# Binder substitutions against a Brevibacillus DUF2642 protein

The target is a DUF2642 domain-containing protein from Brevibacillus, and the sequence used here may be just one domain of it. Its binding site centres on the edge of a β-strand, with a nearby helix and a loop near the N-terminus alongside.

Target sequence: MASISPNSHIPLPGTPLYQLLSQGIGSAIEVRTIGGEIKGKLTGVTTGVISLQTEDASILHIVFQTVISFSFVK

Starting design, a minibinder of 85 residues: SLALRRLRARAAGITNRNFRATATLFRVGGYLVFVVALTRPGDPPEDPVAQKRVLVPVDDPDGDEIVEREMADFLALMRRIRDAN

The predicted pose of the binder on its target:
């Protein structure tokens, strides 16, 4: 914990993680969470939360602390 | 780490004339972030055709196992993307 807070895995503006996720807005994303896998289009990135639109057009908000992994495929 | 070395070896086995597969690691706060990506030569490295990131706490004794398990199906998917093109 030399230079970053306990929540540094959260996509904060100005970090490489936020930059990567922001570049993926509009793209298909798969997210594995502690509660299972979620697929959808990445529609938003805010501090600590990402937003996906699923195939049924629902918008899901995922607390990034629950995320184990995520992937983009073009 | 041992997981990174193994992922790099698997990426080298996927790389061919039409696709480059890479594995990298960086730290964000208390987490290690493993990144596997598939890129076309000539495309910017920041624009892969597929990528996956796995986040593990830096002190997790099971971190290597989690990463290898999480990446296994994605490495297979990258091979399928390569072979379809």
């Amino acid at each position: 914990m030399a230079s970053i807070s306990p929540n540094s895995h959260i996509p904060l503006p100005g970090t490489p993680l936020y930059q990567l996720l922001s570049q993926g807005i509009g793209s298909a994303i798969e997210v594995r969470t502690i509660g299972g896998e979620i697929k959808g289009k990445l529609t938003g990135v805010t501090t600590g939360v990402i937003s996906l639109q699923t195939e049924d057009a629902s918008i899901l908000h995922i607390v990034f602390q629950t995320v184990i992994s995520f992937s983009f495929v073009k | 780490s041992l997981a990174l070395r193994r992922l790099r070896a698997r990426a080298a086995g996927i790389t061919n004339r039409n696709f480059r597969a890479t594995a990298t690691l960086f730290r964000v706060g208390g987490y290690l972030v493993f990144v596997v990506a598939l890129t076309r030569p000539g495309d910017p490295p920041e624009d892969p055709v597929a990528q996956k990131r796995v986040l593990v706490p830096v002190d997790d004794p099971d971190g290597d196992e989690i990463v290898e398990r999480e990446m296994a199906d994605f490495l297979a998917l990258m091979r399928r993307i390569r072979d379809a093109n």

In the starting design, the binder's third strand pairs with the target's edge through backbone hydrogen bonds to target I68, F70, F72 and K74. The binder's second helix lies against the same stretch and also reaches target R32.

All structures and outcomes here are computed, so each verdict describes the predicted quality of an interface that no experiment has tested. Each trial makes one substitution in the current lead, the best design so far, and is compared with it.

## The paired strands and their neighbours

Trial 1. Is D47→Q predicted to improve binding, or is it a liability?

Result: Neither; it is neutral in the prediction. Binder D47 sits in the loop before the third strand and forms a salt bridge with target K74. Uncharged glutamine hardly reaches that lysine, which suggests that the salt bridge contributes little. The starting design remains the current lead.

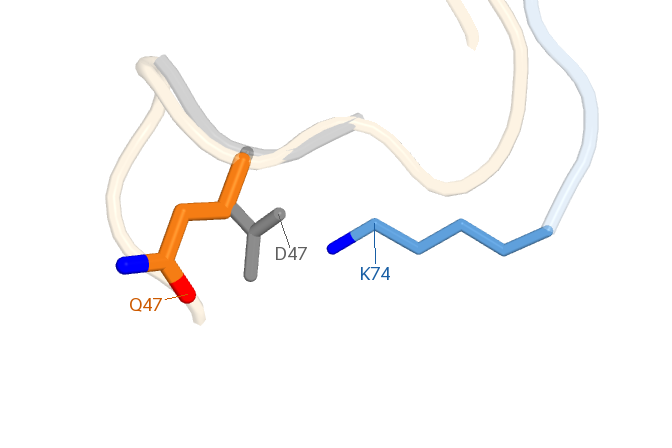
D47→Q beside target K74, with the old side chain in gray, the new one in orange and the target residue in blue. These views use one predicted model apiece and draw its polar contacts as dashes; the description keeps to bonds found in a majority of the models.

Trial 2. Is D47→S harmful or helpful to the modelled complex?

Result: Neither; roughly neutral. Serine replaces the salt bridge with hydrogen bonds to target K74, one of them from the binder's backbone. Aspartate, glutamine and serine all fare alike, so this loop position appears tolerant, and D47 stays.

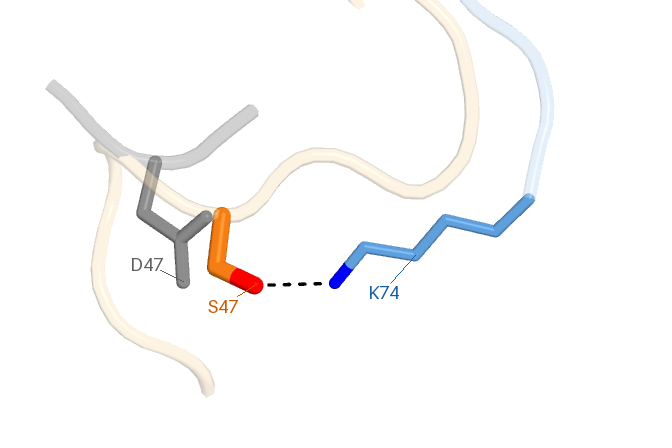
D47→S beside target K74.

Trial 3. Is predicted binding to the target enhanced by E70→N?

Result: No, diminished. Binder E70, on the second helix, forms a salt bridge with target R32, hydrogen-bonds to target S69 and rests against target R32 and I68. The asparagine variant cannot be placed reliably on the target. A shorter, neutral side chain probably cannot sustain that network, and E70 is retained.

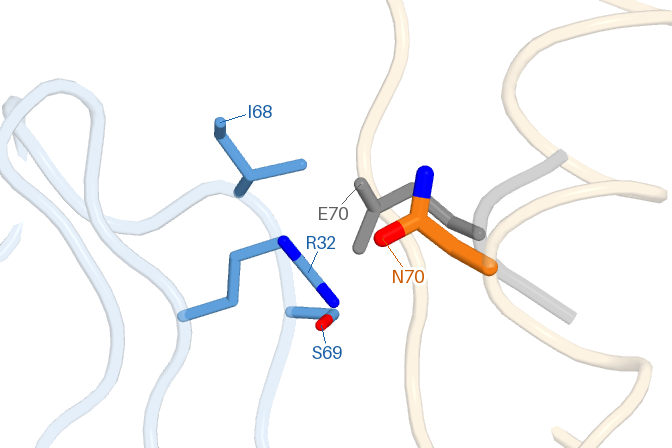
E70→N with target R32, I68 and S69.

Trial 4. For predicted binding, is A50→W an upgrade or a downgrade?

Result: A large downgrade. Binder A50 lies in the third strand, its methyl group against target V73. With tryptophan there is no dependable model of the complex, so the new contacts are unknown. The bulky ring may keep the two strands from coming close enough to pair. Alanine stays.

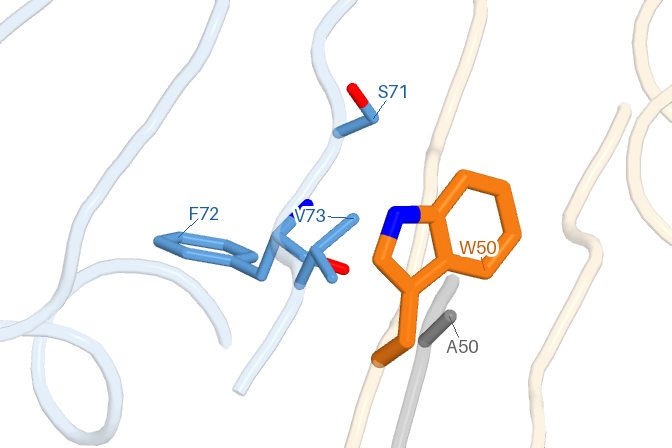
A50→W laid onto the earlier design's pose, with target S71, F72 and V73.

Trial 5. Could you tell me whether L55→E improves the binder's predicted affinity?

Result: No, predicted affinity drops. Binder L55, further along the third strand, makes a backbone hydrogen bond with target I68 and lays its side chain against target F70. The variant's position on the target is uncertain. A likely cost is putting a charge, which prefers water, against a nonpolar ring. Leucine is kept.

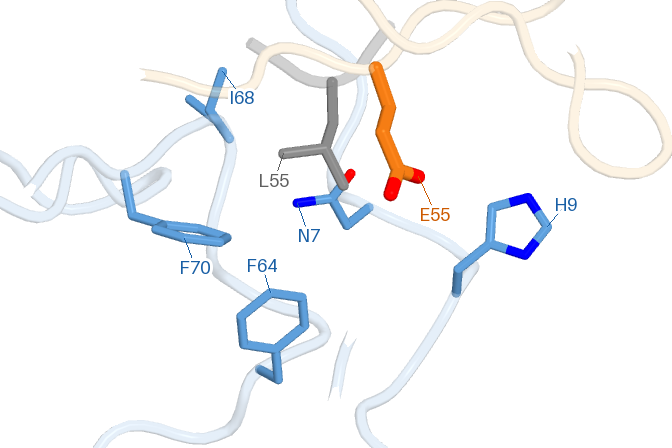
L55→E with target N7, H9, F64, I68 and F70.

Trial 6. Does K52→N improve modelled binding, or is it a liability?

Result: It is a predicted liability. Binder K52 extends from the third strand to lie against target S71, whereas the variant yields no trustworthy arrangement. Asparagine lacks lysine's long, flexible stem and is generally less suited to strands, either of which could matter. The starting design is still the current lead.

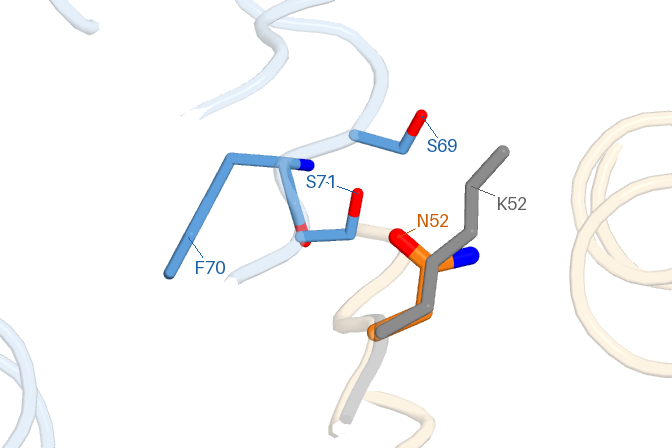
K52→N with target S69, F70 and S71.

## The binder's sheet and second helix

Trial 7. Is V28→E harmful or helpful to the modelled complex?

Result: Helpful, by a large predicted margin. Binder V28, in the first strand, only grazes target S8 and H9. Glutamate hydrogen-bonds to target T15 and to the backbone of target L17, and also rests against that leucine. Elsewhere, binder F74 gains contact with target V73.

Backbone NH groups at the start of a helix often lack partners and welcome a carboxylate, which may explain why glutamate suits this spot. The variant becomes the current lead.

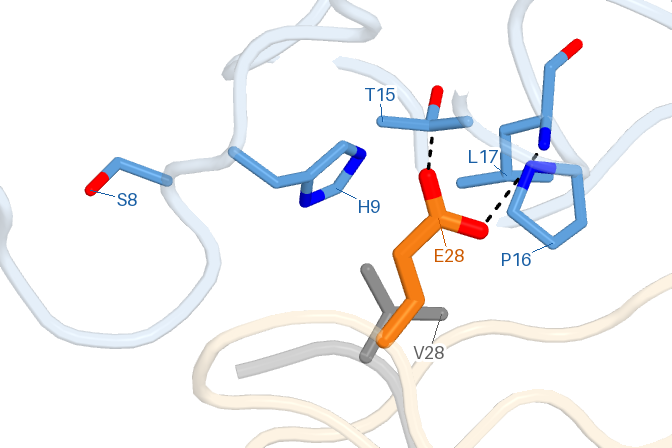
V28→E with target S8, H9, T15, P16 and L17.

Trial 8. Is computed binding enhanced by the E70→D variant?

Result: No, greatly diminished. On the binder's second helix, aspartate keeps both the salt bridge to target R32 and the hydrogen bond to target S69, but leans on R32 instead of target I68. That modest change hardly explains so large a loss. Being one carbon shorter, aspartate may make the same bonds with poorer geometry. E70 stays.

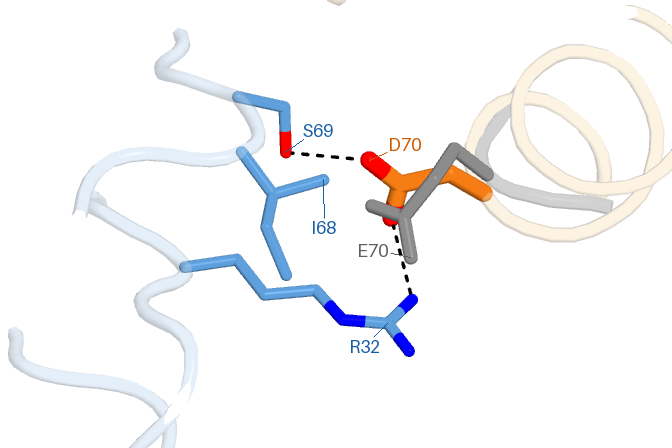
E70→D with target R32, I68 and S69.

Trial 9. For modelled binding, is K52→H an upgrade or a downgrade?

Result: A steep downgrade. Where the third-strand lysine touches target S71, histidine touches target S69, F70 and S71 and hydrogen-bonds to S69 and the F70 backbone. Target V73 meanwhile gains contact with binder A50 and loses it with binder F74.

The added contacts do not account for the outcome. Since asparagine also fares worse, lysine's length or charge may be what counts, and K52 is retained.

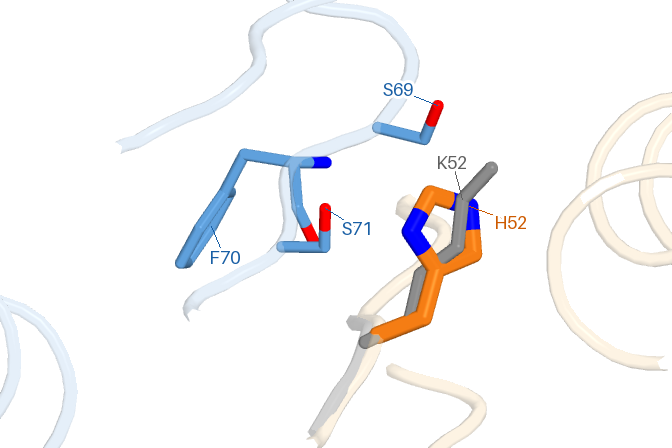
K52→H with target S69, F70 and S71.

Trial 10. Would you tell me whether E70→Y improves the expected affinity?

Result: No, expected affinity drops sharply. Tyrosine lies against target R32 and I68 but gives up the salt bridge to R32 and the hydrogen bond to target S69. Taken with asparagine and aspartate, this suggests that the binder's helix needs both glutamate's charge and its reach. The current lead is unchanged.

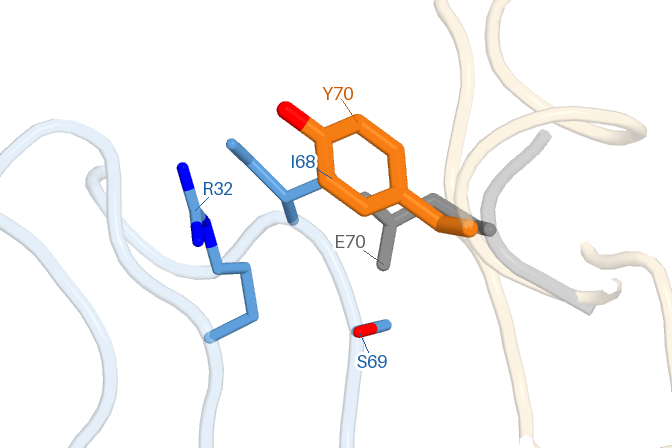
E70→Y with target R32, I68 and S69.

Trial 11. Is E28→K predicted to improve binding, or is it a liability?

Result: It is a major liability in the prediction. The substitution reverses the charge of the first-strand residue that bonds to target T15 and the backbone of target L17, and no reliable placement emerges. Lysine's side chain donates hydrogen bonds where glutamate's accepts them, so it probably cannot serve the same partners. E28 stays.

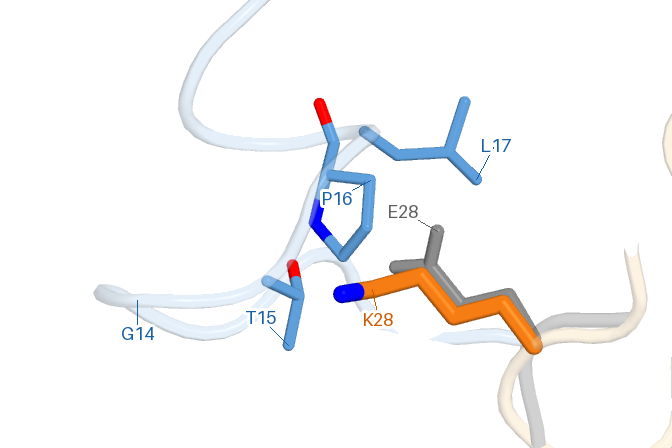
E28→K laid onto the earlier design's pose, with target G14, T15, P16 and L17.

Trial 12. Is P57→I harmful or helpful to the predicted complex?

Result: Very harmful. Binder P57, in the third strand, has no consistent contact with the target, and the isoleucine variant cannot be positioned with confidence, so contacts offer no explanation. Proline restricts the backbone and may help shape this end of the strand. It is kept.

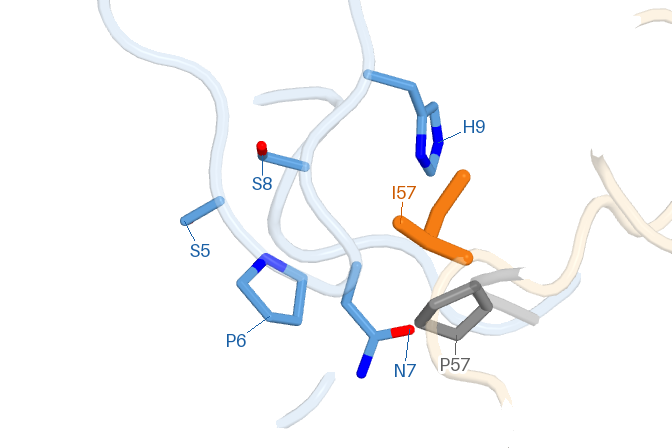
P57→I laid onto the earlier design's pose, with target S5, P6, N7, S8 and H9.

## The flanks of the site

Trial 13. Is predicted binding enhanced by the Y31→L variant?

Result: Yes, enhanced. Binder Y31, in the second strand, rests on target H9, while leucine touches both H9 and N7 of that target loop. Binder L55 also trades its contact with target F70 for one with target L17. The smaller, branched side chain may let the loop settle more comfortably against the binder. L31 joins E28 in the new current lead.

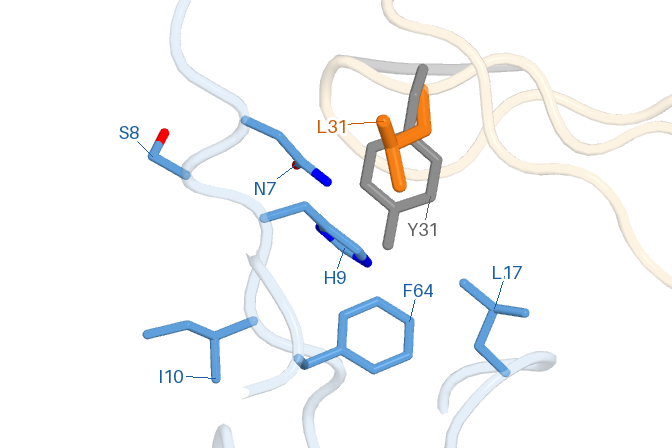
Y31→L with target N7, S8, H9, I10, L17 and F64.

Trial 14. For computed binding, is V49→W an upgrade or a downgrade?

Result: Neither; a sideways move. Binder V49, in the third strand, pairs with target K74 through the backbone. Tryptophan preserves that hydrogen bond and adds side-chain contact with the lysine, with no clear benefit. The backbone seems to do the work here, and V49 stays.

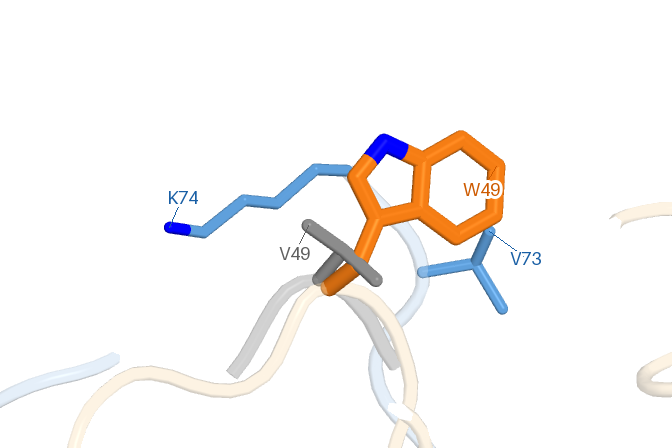
V49→W with target V73 and K74.

Trial 15. Could you tell me whether F74→Y improves the modelled affinity?

Result: No, modelled affinity falls a long way. Binder F74, on the second helix, covers target S71 and V73. Tyrosine keeps both contacts and adds a hydrogen bond to the backbone of target F72, but the binder shifts on the target. That backbone already pairs with binder Q51 in the current lead, so the hydroxyl may be intruding on the strand pairing. Phenylalanine is retained.

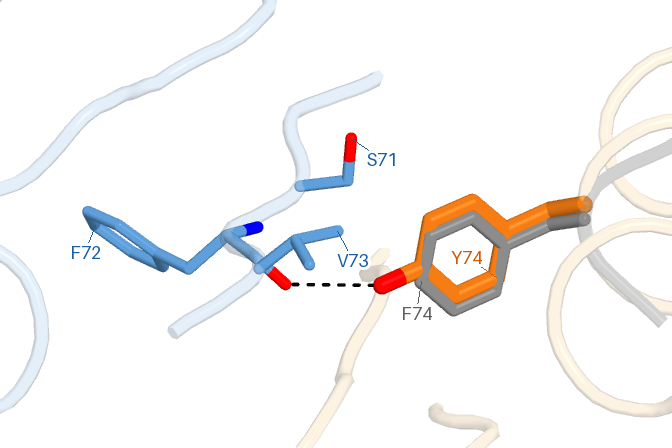
F74→Y with target S71, F72 and V73.

## Across the binder's sheet

Trial 16. Does V33→W improve predicted binding, or is it a liability?

Result: It is a severe predicted liability. Binder V33, in the second strand, sits against target L17. Tryptophan reaches target H9 and F70 as well, but the binder moves. Binder F26 loses touch with target P16, and binder E28 loses the hydrogen bonds it makes to target H9 and T15 in the current lead. The large ring probably wedges these surfaces apart, and V33 stays.

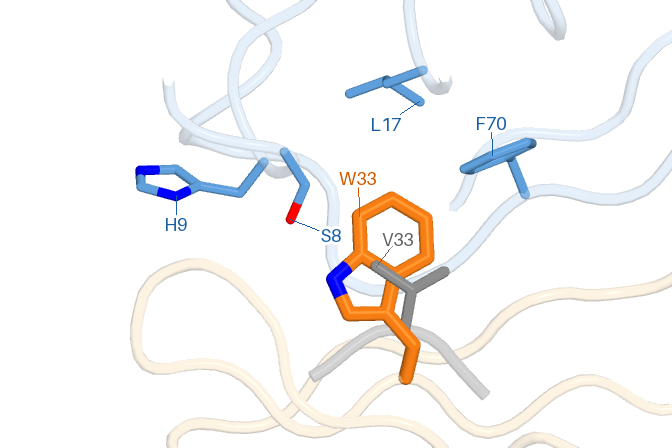
V33→W with target S8, H9, L17 and F70.

Trial 17. Is R53→V harmful or helpful to the modelled complex?

Result: Helpful, according to the prediction. At this third-strand position, both residues touch target L20 and F70 and pair with the F70 backbone. Binder Q51 stops leaning on target F72, so the contacts alone do not explain the gain. Valine favors strands and avoids placing a charge beside nonpolar residues, and either could help. V53 is carried into the current lead.

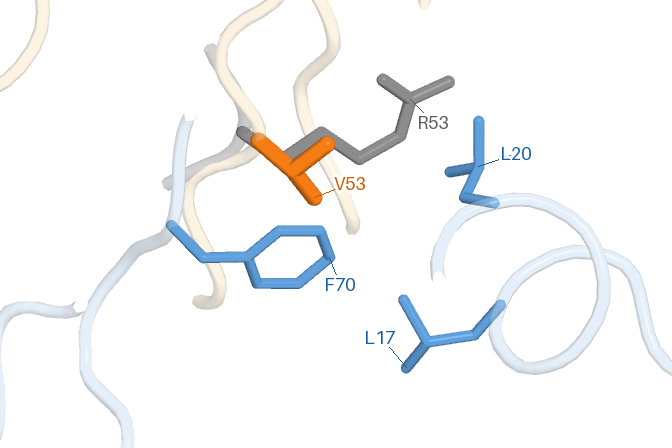
R53→V with target L17, L20 and F70.

Trial 18. With L31 and V53 in the binder, is predicted binding enhanced by E28→K?

Result: No, diminished. Binder E28 hydrogen-bonds to target H9, T15 and the L17 backbone. Lysine still touches target L17 but exchanges those bonds for one to the backbone of target I10. Its loss in both backgrounds supports the inference that this site prefers a negatively charged acceptor. E28 is kept.

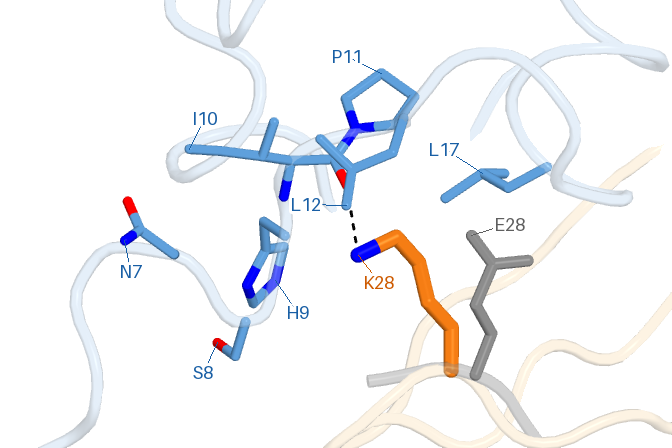
E28→K with nearby target residues, including H9, I10, P11 and L17.

Trial 19. For predicted binding, is T39→S an upgrade or a downgrade?

Result: Neither; a sideways move. At this position in the binder's second strand, neither threonine nor serine keeps up any contact with the target. Binder E28 gains some packing against target T15, without an evident effect on the outcome. The current lead keeps T39.

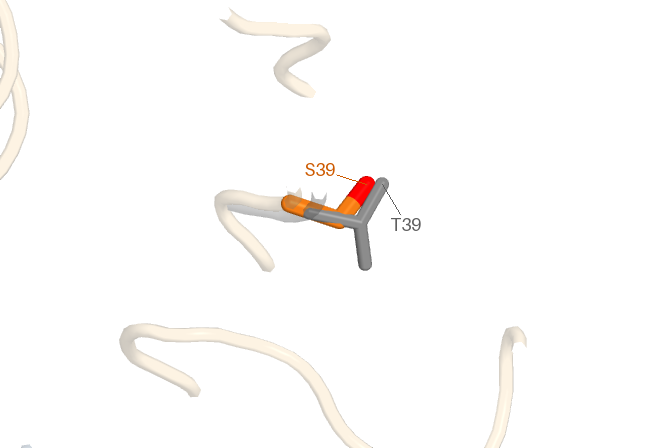
T39→S, with no target residue close enough to be drawn.

## The whole interface

The best design overall comes from trial 17 and carries V28→E, Y31→L and R53→V. It ranks far above the starting design, and its interface is predicted with confidence.

Final design: SLALRRLRARAAGITNRNFRATATLFREGGLLVFVVALTRPGDPPEDPVAQKVVLVPVDDPDGDEIVEREMADFLALMRRIRDAN

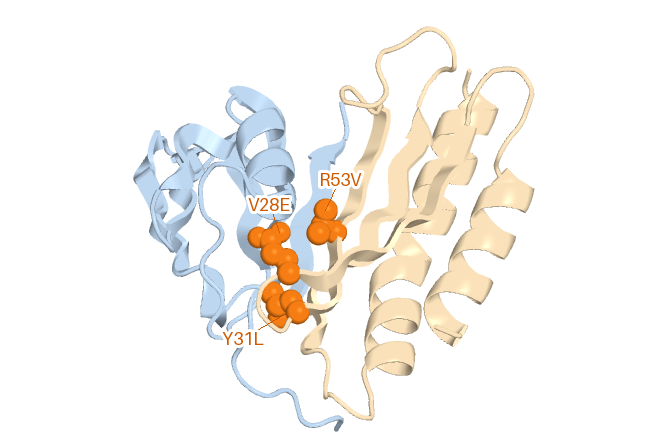
The whole final complex, with the target in pale blue, the binder in pale orange and the side chains that differ from the start as orange spheres.

What does this target want from a binder? The predictions favor a strand that pairs with the target's edge, here through the backbones of binder V49, Q51, V53 and L55 opposite target K74, F72, F70 and I68. Along that strand they prefer small alanine to tryptophan at 50, and lysine to asparagine or histidine at 52. They also prefer proline to isoleucine at 57, although it makes no lasting contact.

Over the nonpolar patch formed by target P16, L17, L20, F64 and F70, the favored design places hydrophobic side chains: binder F26, V33, V53 and L55. Beside them, binder L31 meets target N7 and H9, while on the second helix binder F74 covers target S71 and V73. Glutamate is the preferred residue at two polar anchors, with binder E28 reaching target H9, T15 and the L17 backbone, and binder E70 reaching target R32 and S69.

The predictions argue against tryptophan at binder positions 33 and 50, a negative charge at 55, lysine at 28, a shorter or uncharged side chain at 70, and an added hydroxyl at 74. Binder positions 39, 47 and 49 tolerate the substitutions tried. Extra contacts alone are a poor guide, since binder H52, Y74 and W33 each add some and each rank far worse. The models favor side chains that fit while leaving the rest of the interface in place.